# Editing a minibinder against S-adenosylmethionine decarboxylase proenzyme

The target was S-adenosylmethionine decarboxylase proenzyme from unclassified Elusimicrobiota, possibly a single domain of it.

Target sequence: MKALGQHLILELYGCSAAALSSVTKVQDAMLKAARAADATIIDSIFHHFKPYGVSGVVVIAESHFAIHTWPEHRYASLDLYTCGEKTRPWQAFKVVKKIFKSTHFSVMKMERGLLPK

Starting binder sequence: GKITVEELKEKAKEYIDELPDVSDAEKEELKDAAFNFLDMMKDDPQFKKDLQEYEDPGPLMEEVKDMIKILFMDENGKVIPANLSNYRVNNQ

Backbone model:
């Protein structure tokens, strides 16, 4: 066991601008992603920014998922941070890429919860 | 039975070799991308449990095939070249 959790840091490119502009679509996508990861959803908040983007956070028992969208660039930045060993964050990645219709991506996996001895 | 990442890599190679309308050059690039993806997954705690607990590689291979299609191919089965090199592990 190397760390308390893992953080997938996602860049989604070529997304559906319509989906990224919709606070309800973004919220639905992020909640579906949390469920696909077998995460326990505690709470969430999503905010529509004028003129276009959405920002939101899903609090899960295992940490959190976060997103900020730039529909004008067809781009979204996501954080999929999960702790423990039961969750499947790569399933969450699959869900968000599919729902936002991203044509290409960048993903970085960071181990977090590196406790000093 | 134990399932290894190397077994999944060999099965992924077989799957990729049979893809229709994908050039030999694209197949080699796709294999490299799929292998890098599997190497990234090998330290995931739940994936490691799946490797230990499943007797049959079939269910894991279906997930691998699905991820290959979603990450590296479009809806028509064409390879998306930009996706073949766009993932990394920060602590490697």
């Amino acid at each position: 066991m190397k760390a308390l959790g893992q953080h997938l840091i996602l860049e989604l490119y070529g997304c559906s601008a319509a989906a990224l502009s919709s606070v309800t679509k973004v919220q639905d996508a992020m909640l579906k992603a949390a469920r696909a990861a077998d995460a326990t959803i505690i709470d969430s908040i999503f905010h529509h920014f004028k003129p276009y983007g959405v920002s939101g956070v899903v609090v899960i028992a295992e940490s959190h998922f976060a997103i900020h969208t730039w529909p004008e660039h067809r781009y979204a930045s996501l954080d999929l941070y999960t702790c423990g060993e039961k969750t499947r964050p790569w399933q969450a990645f699959k869900v968000v890429k599919k729902i936002f219709k991203s044509t290409h991506f960048s993903v970085m996996k960071m181990e977090r919860g590196l406790l000093p001895k | 039975g134990k399932i290894t990442v190397e077994e999944l890599k060999e099965k992924a190679k077989e799957y990729i070799d049979e893809l229709p309308d994908v050039s030999d050059a694209e197949k080699e690039e796709l294999k490299d991308a799929a292998f890098n993806f599997l190497d990234m997954m090998k330290d995931d705690p739940q994936f490691k449990k799946d490797l230990q607990e499943y007797e049959d590689p079939g269910p894991l291979m279906e997930e691998v095939k699905d991820m290959i299609k979603i990450l590296f191919m479009d809806e028509n089965g064409k390879v998306i070249p930009a996706n073949l090199s766009n993932y990394r592990v920060n602590n490697q």

All structures and effects on binding described here were predicted by computer, not measured in a laboratory.

## Round 1: K49E

K49E ranked worse than the starting design, which remained the incumbent. The edit turned a positive charge negative in the binder's third helix. Neither version could be placed reliably on the target, so there were no trustworthy contacts to explain the drop.

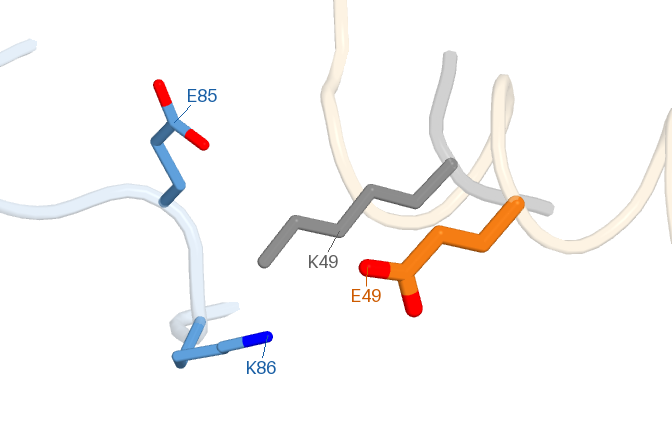
K49E near the target's Glu85 and Lys86, with the old side chain in gray, the new one in orange and target residues in blue. Throughout, dashed lines are the polar contacts of just the one model drawn; the discussion ignores those that don't recur across predictions.

## Round 2: D44L and N90Y

Together, D44L and N90Y ranked worse and were dropped. Both replaced small polar loop residues with larger, more hydrophobic ones. The binder's placement was still uncertain, and neither edit could be blamed individually.

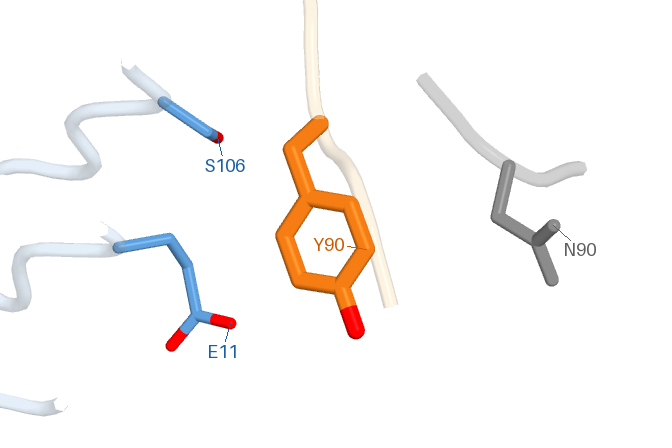
N90Y with the target's Glu11 and Ser106, the old binder laid onto the new pose.

## Round 3: F37L and F72L

The pair F37L and F72L ranked about level with the incumbent and was not kept. Aromatic rings in the binder's second and fourth helices gave way to smaller, still hydrophobic side chains. Neither leucine touched the target consistently.

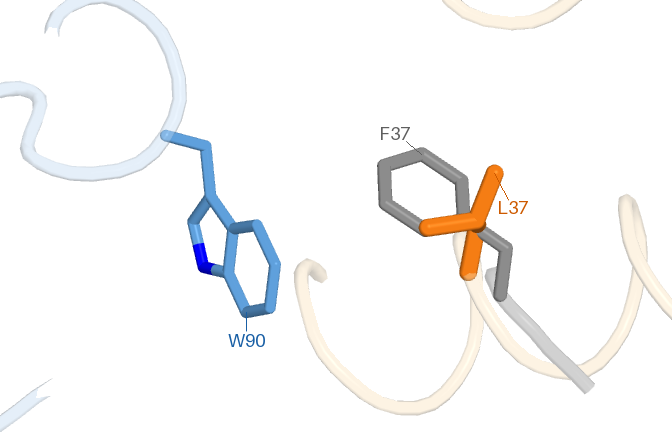
F37L with the target's Trp90.

## Round 4: D44E

D44E ranked better and became the incumbent. With Asp44 in this loop, the binder had no dependable placement. Glu44 lay against the target's Arg88, Pro89 and Trp90, and hydrogen-bonded to the backbone of Trp90.

Glutamate carries the same charge as aspartate but is one methylene longer. The target's Pro89 and Trp90 sit at the start of a helix, where backbone NH groups typically lack partners and welcome a carboxylate. The extra reach plausibly let the binder supply one.

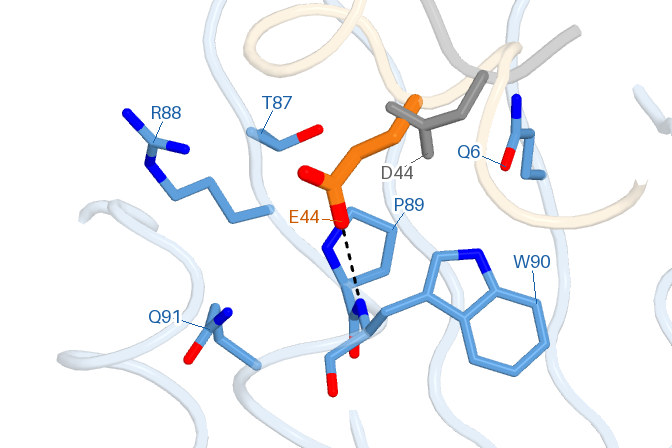
D44E with the target's Gln6, Arg88, Pro89 and Trp90.

## Round 5: D43H and R88Q

Combining D43H with R88Q gave a design that ranked worse, and the incumbent stayed. Both edits were in loops. The binder's Asp43 had formed a salt bridge with the target's Lys109 and a backbone hydrogen bond to its Gln6, despite lying near the like-charged Glu111. His43 only grazed Lys109.

The binder's Gln88 kept the backbone pairing with the target's Val107 and Lys109 but lost arginine's hydrogen bond to Ser106. The binder's Glu44 also left the Trp90 backbone, picking up bonds to Gln6 and Lys109. That rearrangement may have been costly, though this round could not separate the edits.

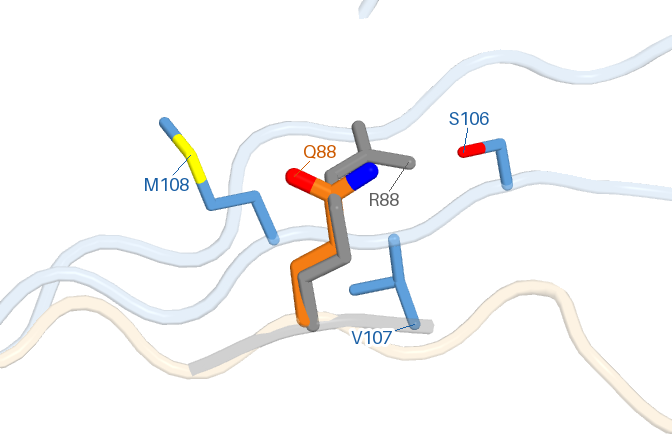
R88Q with the target's Ser106, Val107 and Met108.

## Round 6: D39N and R88K

D39N with R88K left the ranking essentially unchanged, and neither was carried forward. In the binder's second helix, Asp39 had only brushed the target's Lys109, and Asn39 made no lasting contact. The binder's Lys88 gave up the hydrogen bond to the target's Ser106 but retained the backbone pairing and the packing against Met108. The lost contacts appeared to matter little.

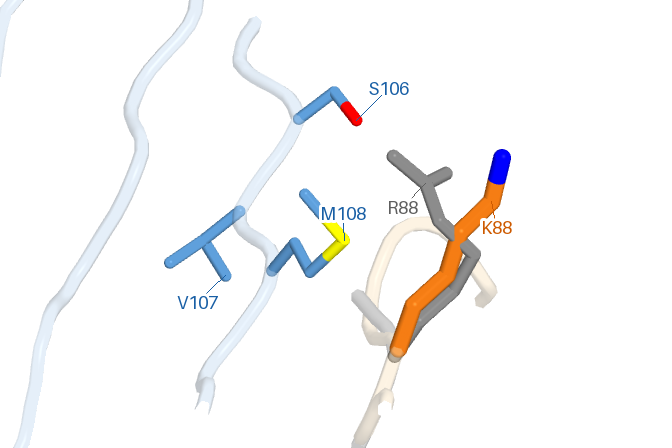
R88K with the target's Ser106, Val107 and Met108.

## Round 7: R88I

R88I ranked about the same, leaving the incumbent in place. Of the contacts made by the binder's Arg88, isoleucine preserved only the backbone bond to the target's Val107. Losing those with Ser106, Met108 and Lys109 at no clear cost suggested that this loop position needed neither length nor positive charge.

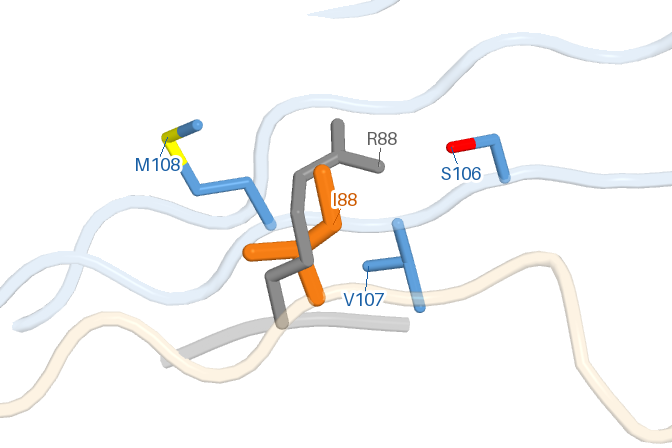
R88I with the target's Ser106, Val107 and Met108.

## Round 8: F37M and Y87F

With F37M and Y87F, the design ranked better, and both edits joined D44E in the incumbent. On the binder's strand, Tyr87 had rested against the target's Val107, whereas Phe87 also reached Trp90 and Phe105. In the second helix, Met37 gave up the contact that Phe37 had made with Trp90, while the binder's Met67 gained one with that ring.

Removing tyrosine's hydroxyl may have made the ring easier to bury among hydrophobic neighbors, or removing the ring at position 37 may have made room around Trp90. The credit could not be divided.

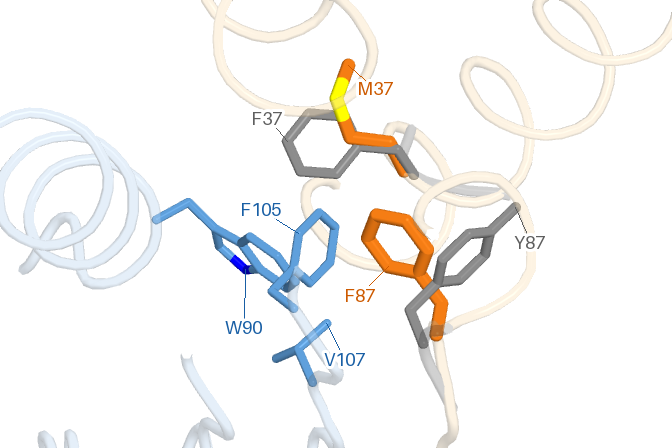
Y87F and F37M with the target's Trp90, Phe105 and Val107.

## Round 9: M67L

M67L ranked worse and was set aside. From the binder's fourth helix, Met67 had touched the target's Trp90 and Lys94, but Leu67 reached only Lys94. Leucine is shorter and branched, so it probably could not follow methionine's flexible path to the ring. New contacts elsewhere, including a salt bridge from the binder's Glu63 to the target's Arg88, did not compensate.

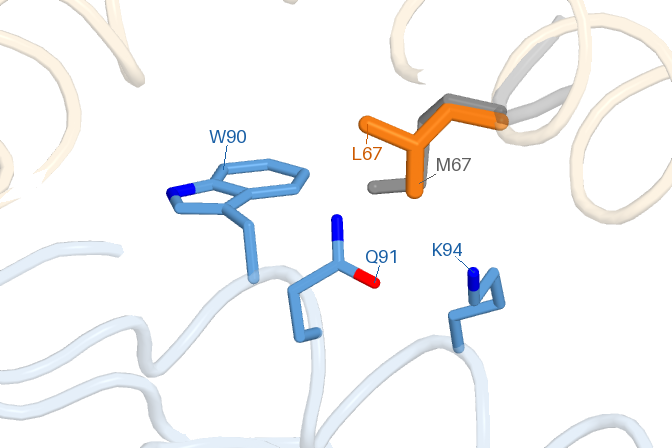
M67L with the target's Trp90, Gln91 and Lys94.

## Round 10: P81S

P81S ranked far better and was added to the incumbent. Pro81, in a binder loop, had made no consistent contact, whereas Ser81 formed a backbone-to-backbone hydrogen bond with the target's Phe105. Proline lacks a backbone NH and restricts the chain's shape, so removing it probably helped this segment pair with the target's strand.

The binder also shifted on the target. Its Met37 now met Trp90, its Met40 met Val107 and its Ile70 met Lys98, while its Asn83 gave up earlier contacts with Thr103 and Phe105. The gain may have reflected this whole new arrangement as much as the local bond.

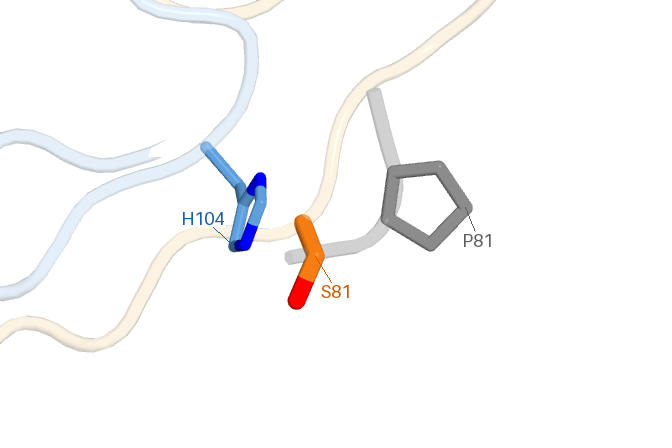
P81S with the target's His104, the old binder laid onto the new pose.

## Round 11: E44D and D66T

The design carrying E44D and D66T ranked worse and was discarded. Shortened to aspartate, the binder's loop residue 44 touched only the target's Pro89 and lost its bond to the Trp90 backbone. Neighboring Asp43 also let go of the target's Gln6. In the fourth helix, neutral Thr66 could not replace the salt bridge from Asp66 to the target's Lys94. Either edit could have been responsible, although the loss of reach agreed with round 4.

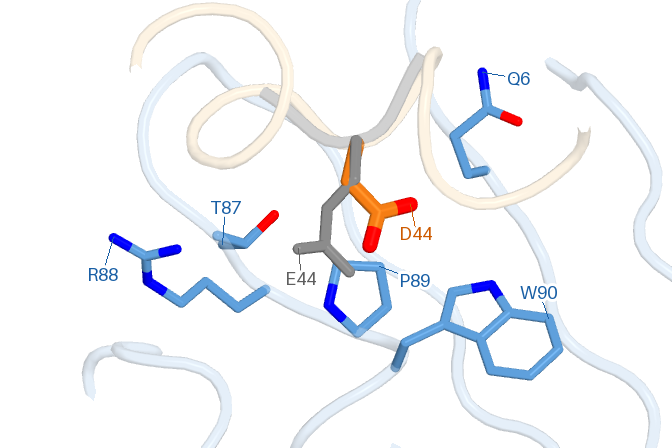
E44D with the target's Gln6, Arg88, Pro89 and Trp90.

## Round 12: L71A

L71A ranked far worse, so the incumbent held. Leu71, in the binder's fourth helix, had nestled among the target's Trp90, Phe93, Lys97 and Phe105. Alanine reached only the phenylalanines, and its methyl group probably left this largely aromatic patch underfilled. The effects spread: the binder's Met37 lost Trp90, and its Ile80 and Ser81 lost their packing and backbone bond, respectively, with Phe105.

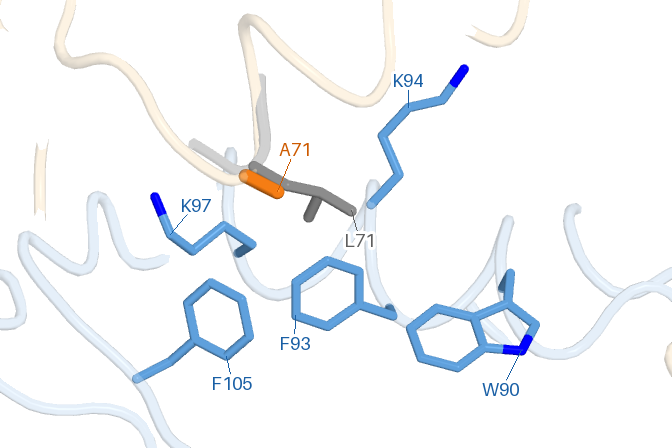
L71A with the target's Trp90, Phe93, Lys97 and Phe105.

## Round 13: N86Q

N86Q made no real difference to the ranking and was not adopted. On the binder's strand, Asn86 had scarcely reached the target's Lys109, while the longer glutamine lay against it and formed a hydrogen bond. Polar side chains also bond well to water, which may be why the added contact brought no advantage.

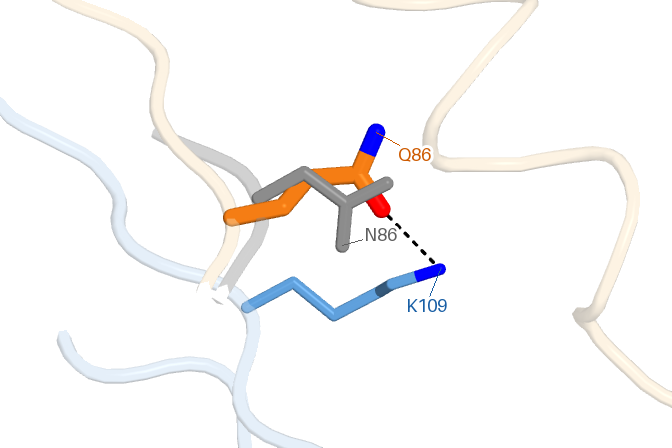
N86Q with the target's Lys109.

## Round 14: L71Y

L71Y ranked far worse than the incumbent and was rejected. Leucine had fitted against the target's aromatic patch, but with tyrosine in this helix position the binder could no longer be placed reliably. A large, rigid ring with a polar tip may not have suited the space, though there were no dependable contacts to confirm that.

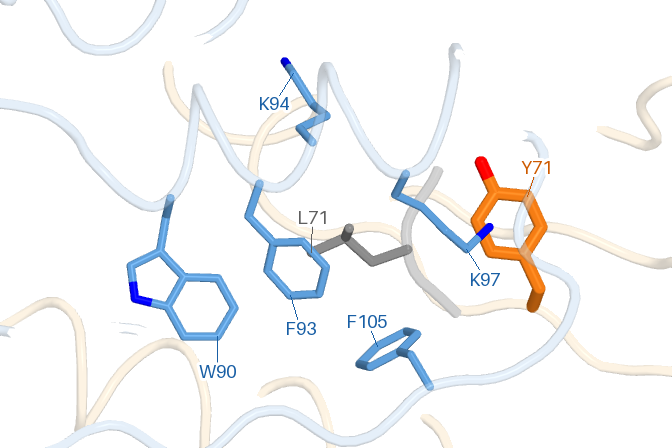
L71Y laid onto the earlier design's pose, with the target's Trp90, Phe93, Lys97 and Phe105.

## Round 15: L71I

L71I ranked on a par with the incumbent, which kept its leucine. Isoleucine still contacted the target's Trp90, Phe93 and Phe105, exchanging Lys97 for Lys94, with some gains and losses nearby. Taken with alanine and tyrosine, this suggested that binder position 71 needed a medium-sized aliphatic side chain, with some freedom in its branching.

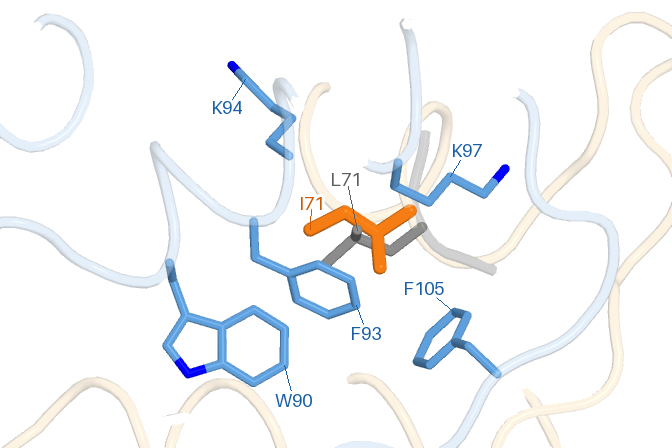
L71I with the target's Trp90, Phe93, Lys94 and Phe105.

## Round 16: S85Y

After S85Y the design ranked much as before, and serine was retained. Both residues paired the binder's strand with the backbone of the target's Val107 and Lys109, and tyrosine added packing against Met108. The position seemed to contribute mainly through its backbone, which the edit preserved.

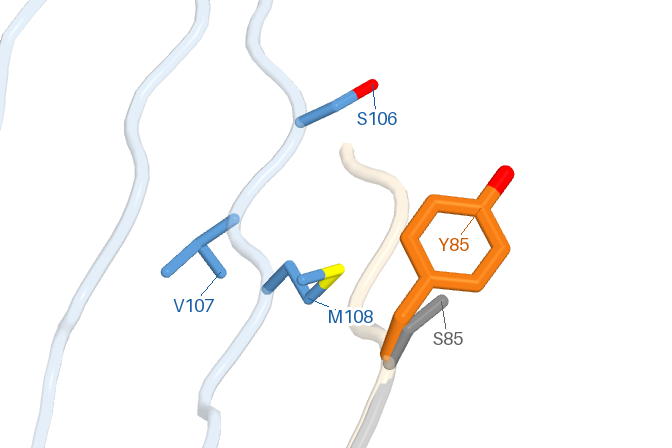
S85Y with the target's Ser106, Val107 and Met108.

## Round 17: F87L

F87L ranked about even with the incumbent and was not taken up. In the shifted arrangement from round 10, the binder's strand residue Phe87 lay against the target's Met108 and Met110 and paired with the backbone of Lys109. Leucine did all of this too, implying that these pliable methionines did not require an aromatic partner.

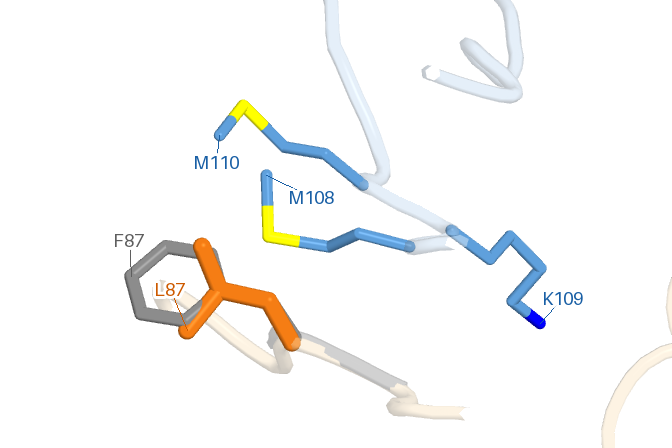
F87L with the target's Met108, Lys109 and Met110.

## Round 18: M40T

M40T ranked far worse, and methionine stayed. From the binder's second helix, Met40 had spanned the target's Trp90, Val107 and Lys109, with its backbone hydrogen-bonded to Lys109. Threonine lost both that bond and the Val107 contact. Being short, polar and less suited to helices, it probably covered this hydrophobic surface poorly and may have disturbed the local backbone.

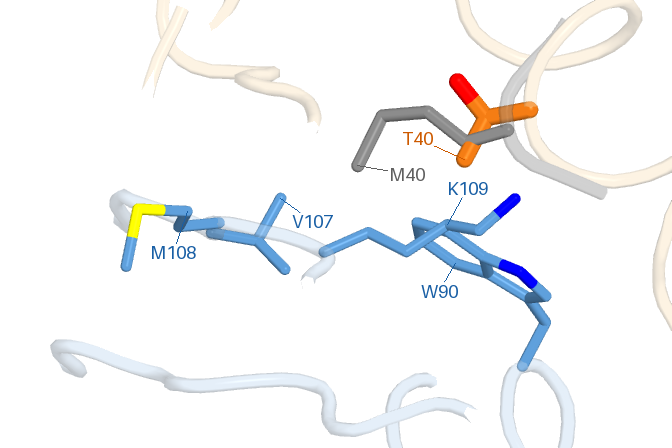
M40T with the target's Trp90, Val107 and Lys109.

## Round 19: P45L

P45L ranked far worse and was not retained. At the start of the binder's third helix, proline and leucine both touched the target's Glu85. The differences lay nearby: the binder's Gln46 switched its backbone bond from the target's Thr87 to Glu85, and its Lys49 gained a salt bridge with Glu85. Proline's rigidity may have held the segment around the binder's Glu44 in a useful shape, but the contacts alone did not explain so large a drop.

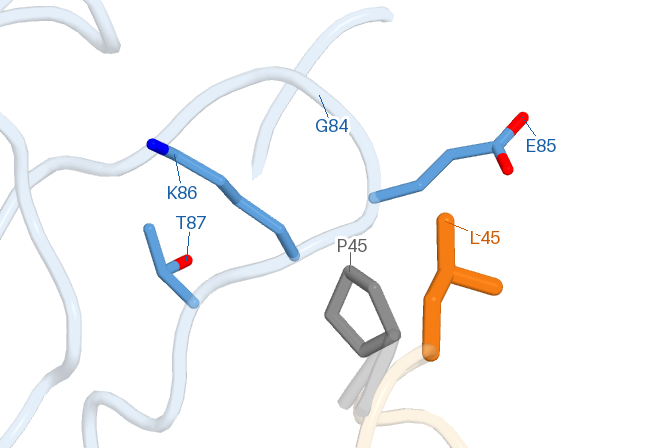
P45L with the target's Gly84, Glu85, Lys86 and Thr87.

## The final design: F37M, D44E, P81S and Y87F

The best design was the incumbent from round 10. It ranked far better than the start, and its interface was predicted with confidence.

Final binder sequence: GKITVEELKEKAKEYIDELPDVSDAEKEELKDAAFNMLDMMKDEPQFKKDLQEYEDPGPLMEEVKDMIKILFMDENGKVISANLSNFRVNNQ

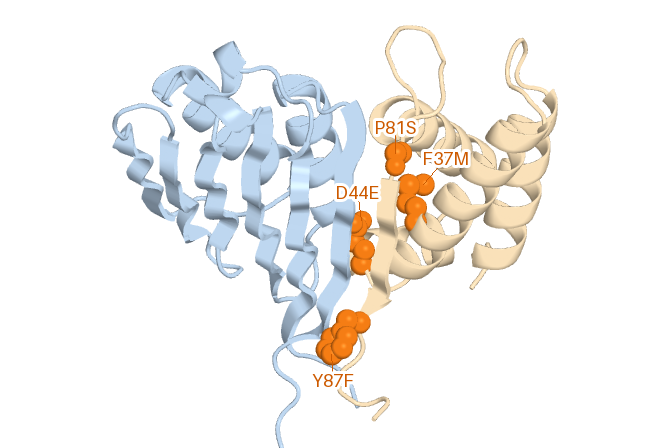
The whole final complex, with the target in pale blue, the binder in pale orange and the side chains that differ from the start as orange spheres.

## What this target wants from a binder

The predictions favored well-fitted hydrophobic cover over the target's Trp90, Phe93, Phe105 and Val107. That meant leucine or isoleucine at binder position 71 and long, flexible methionines at 40 and 67. Alanine or tyrosine at 71 and threonine at 40 were especially costly, and even leucine at 67 ranked worse.

They also favored backbone pairing along the target's strand from Phe105 to Lys109, through binder positions 81, 83, 85 and 87. Serine was much preferred to proline at 81, and either phenylalanine or leucine served at 87. Extra side-chain contacts at 85 and 86 earned nothing clear.

Near the start of the target's helix, the predictions preferred glutamate at binder position 44, long enough to reach the Trp90 backbone, followed by proline at 45. Aspartate at 44 and leucine at 45 were changes to avoid. Acidic residues at binder positions 43 and 66, facing the target's Lys109 and Lys94, also looked worth keeping, although each was changed only alongside another edit.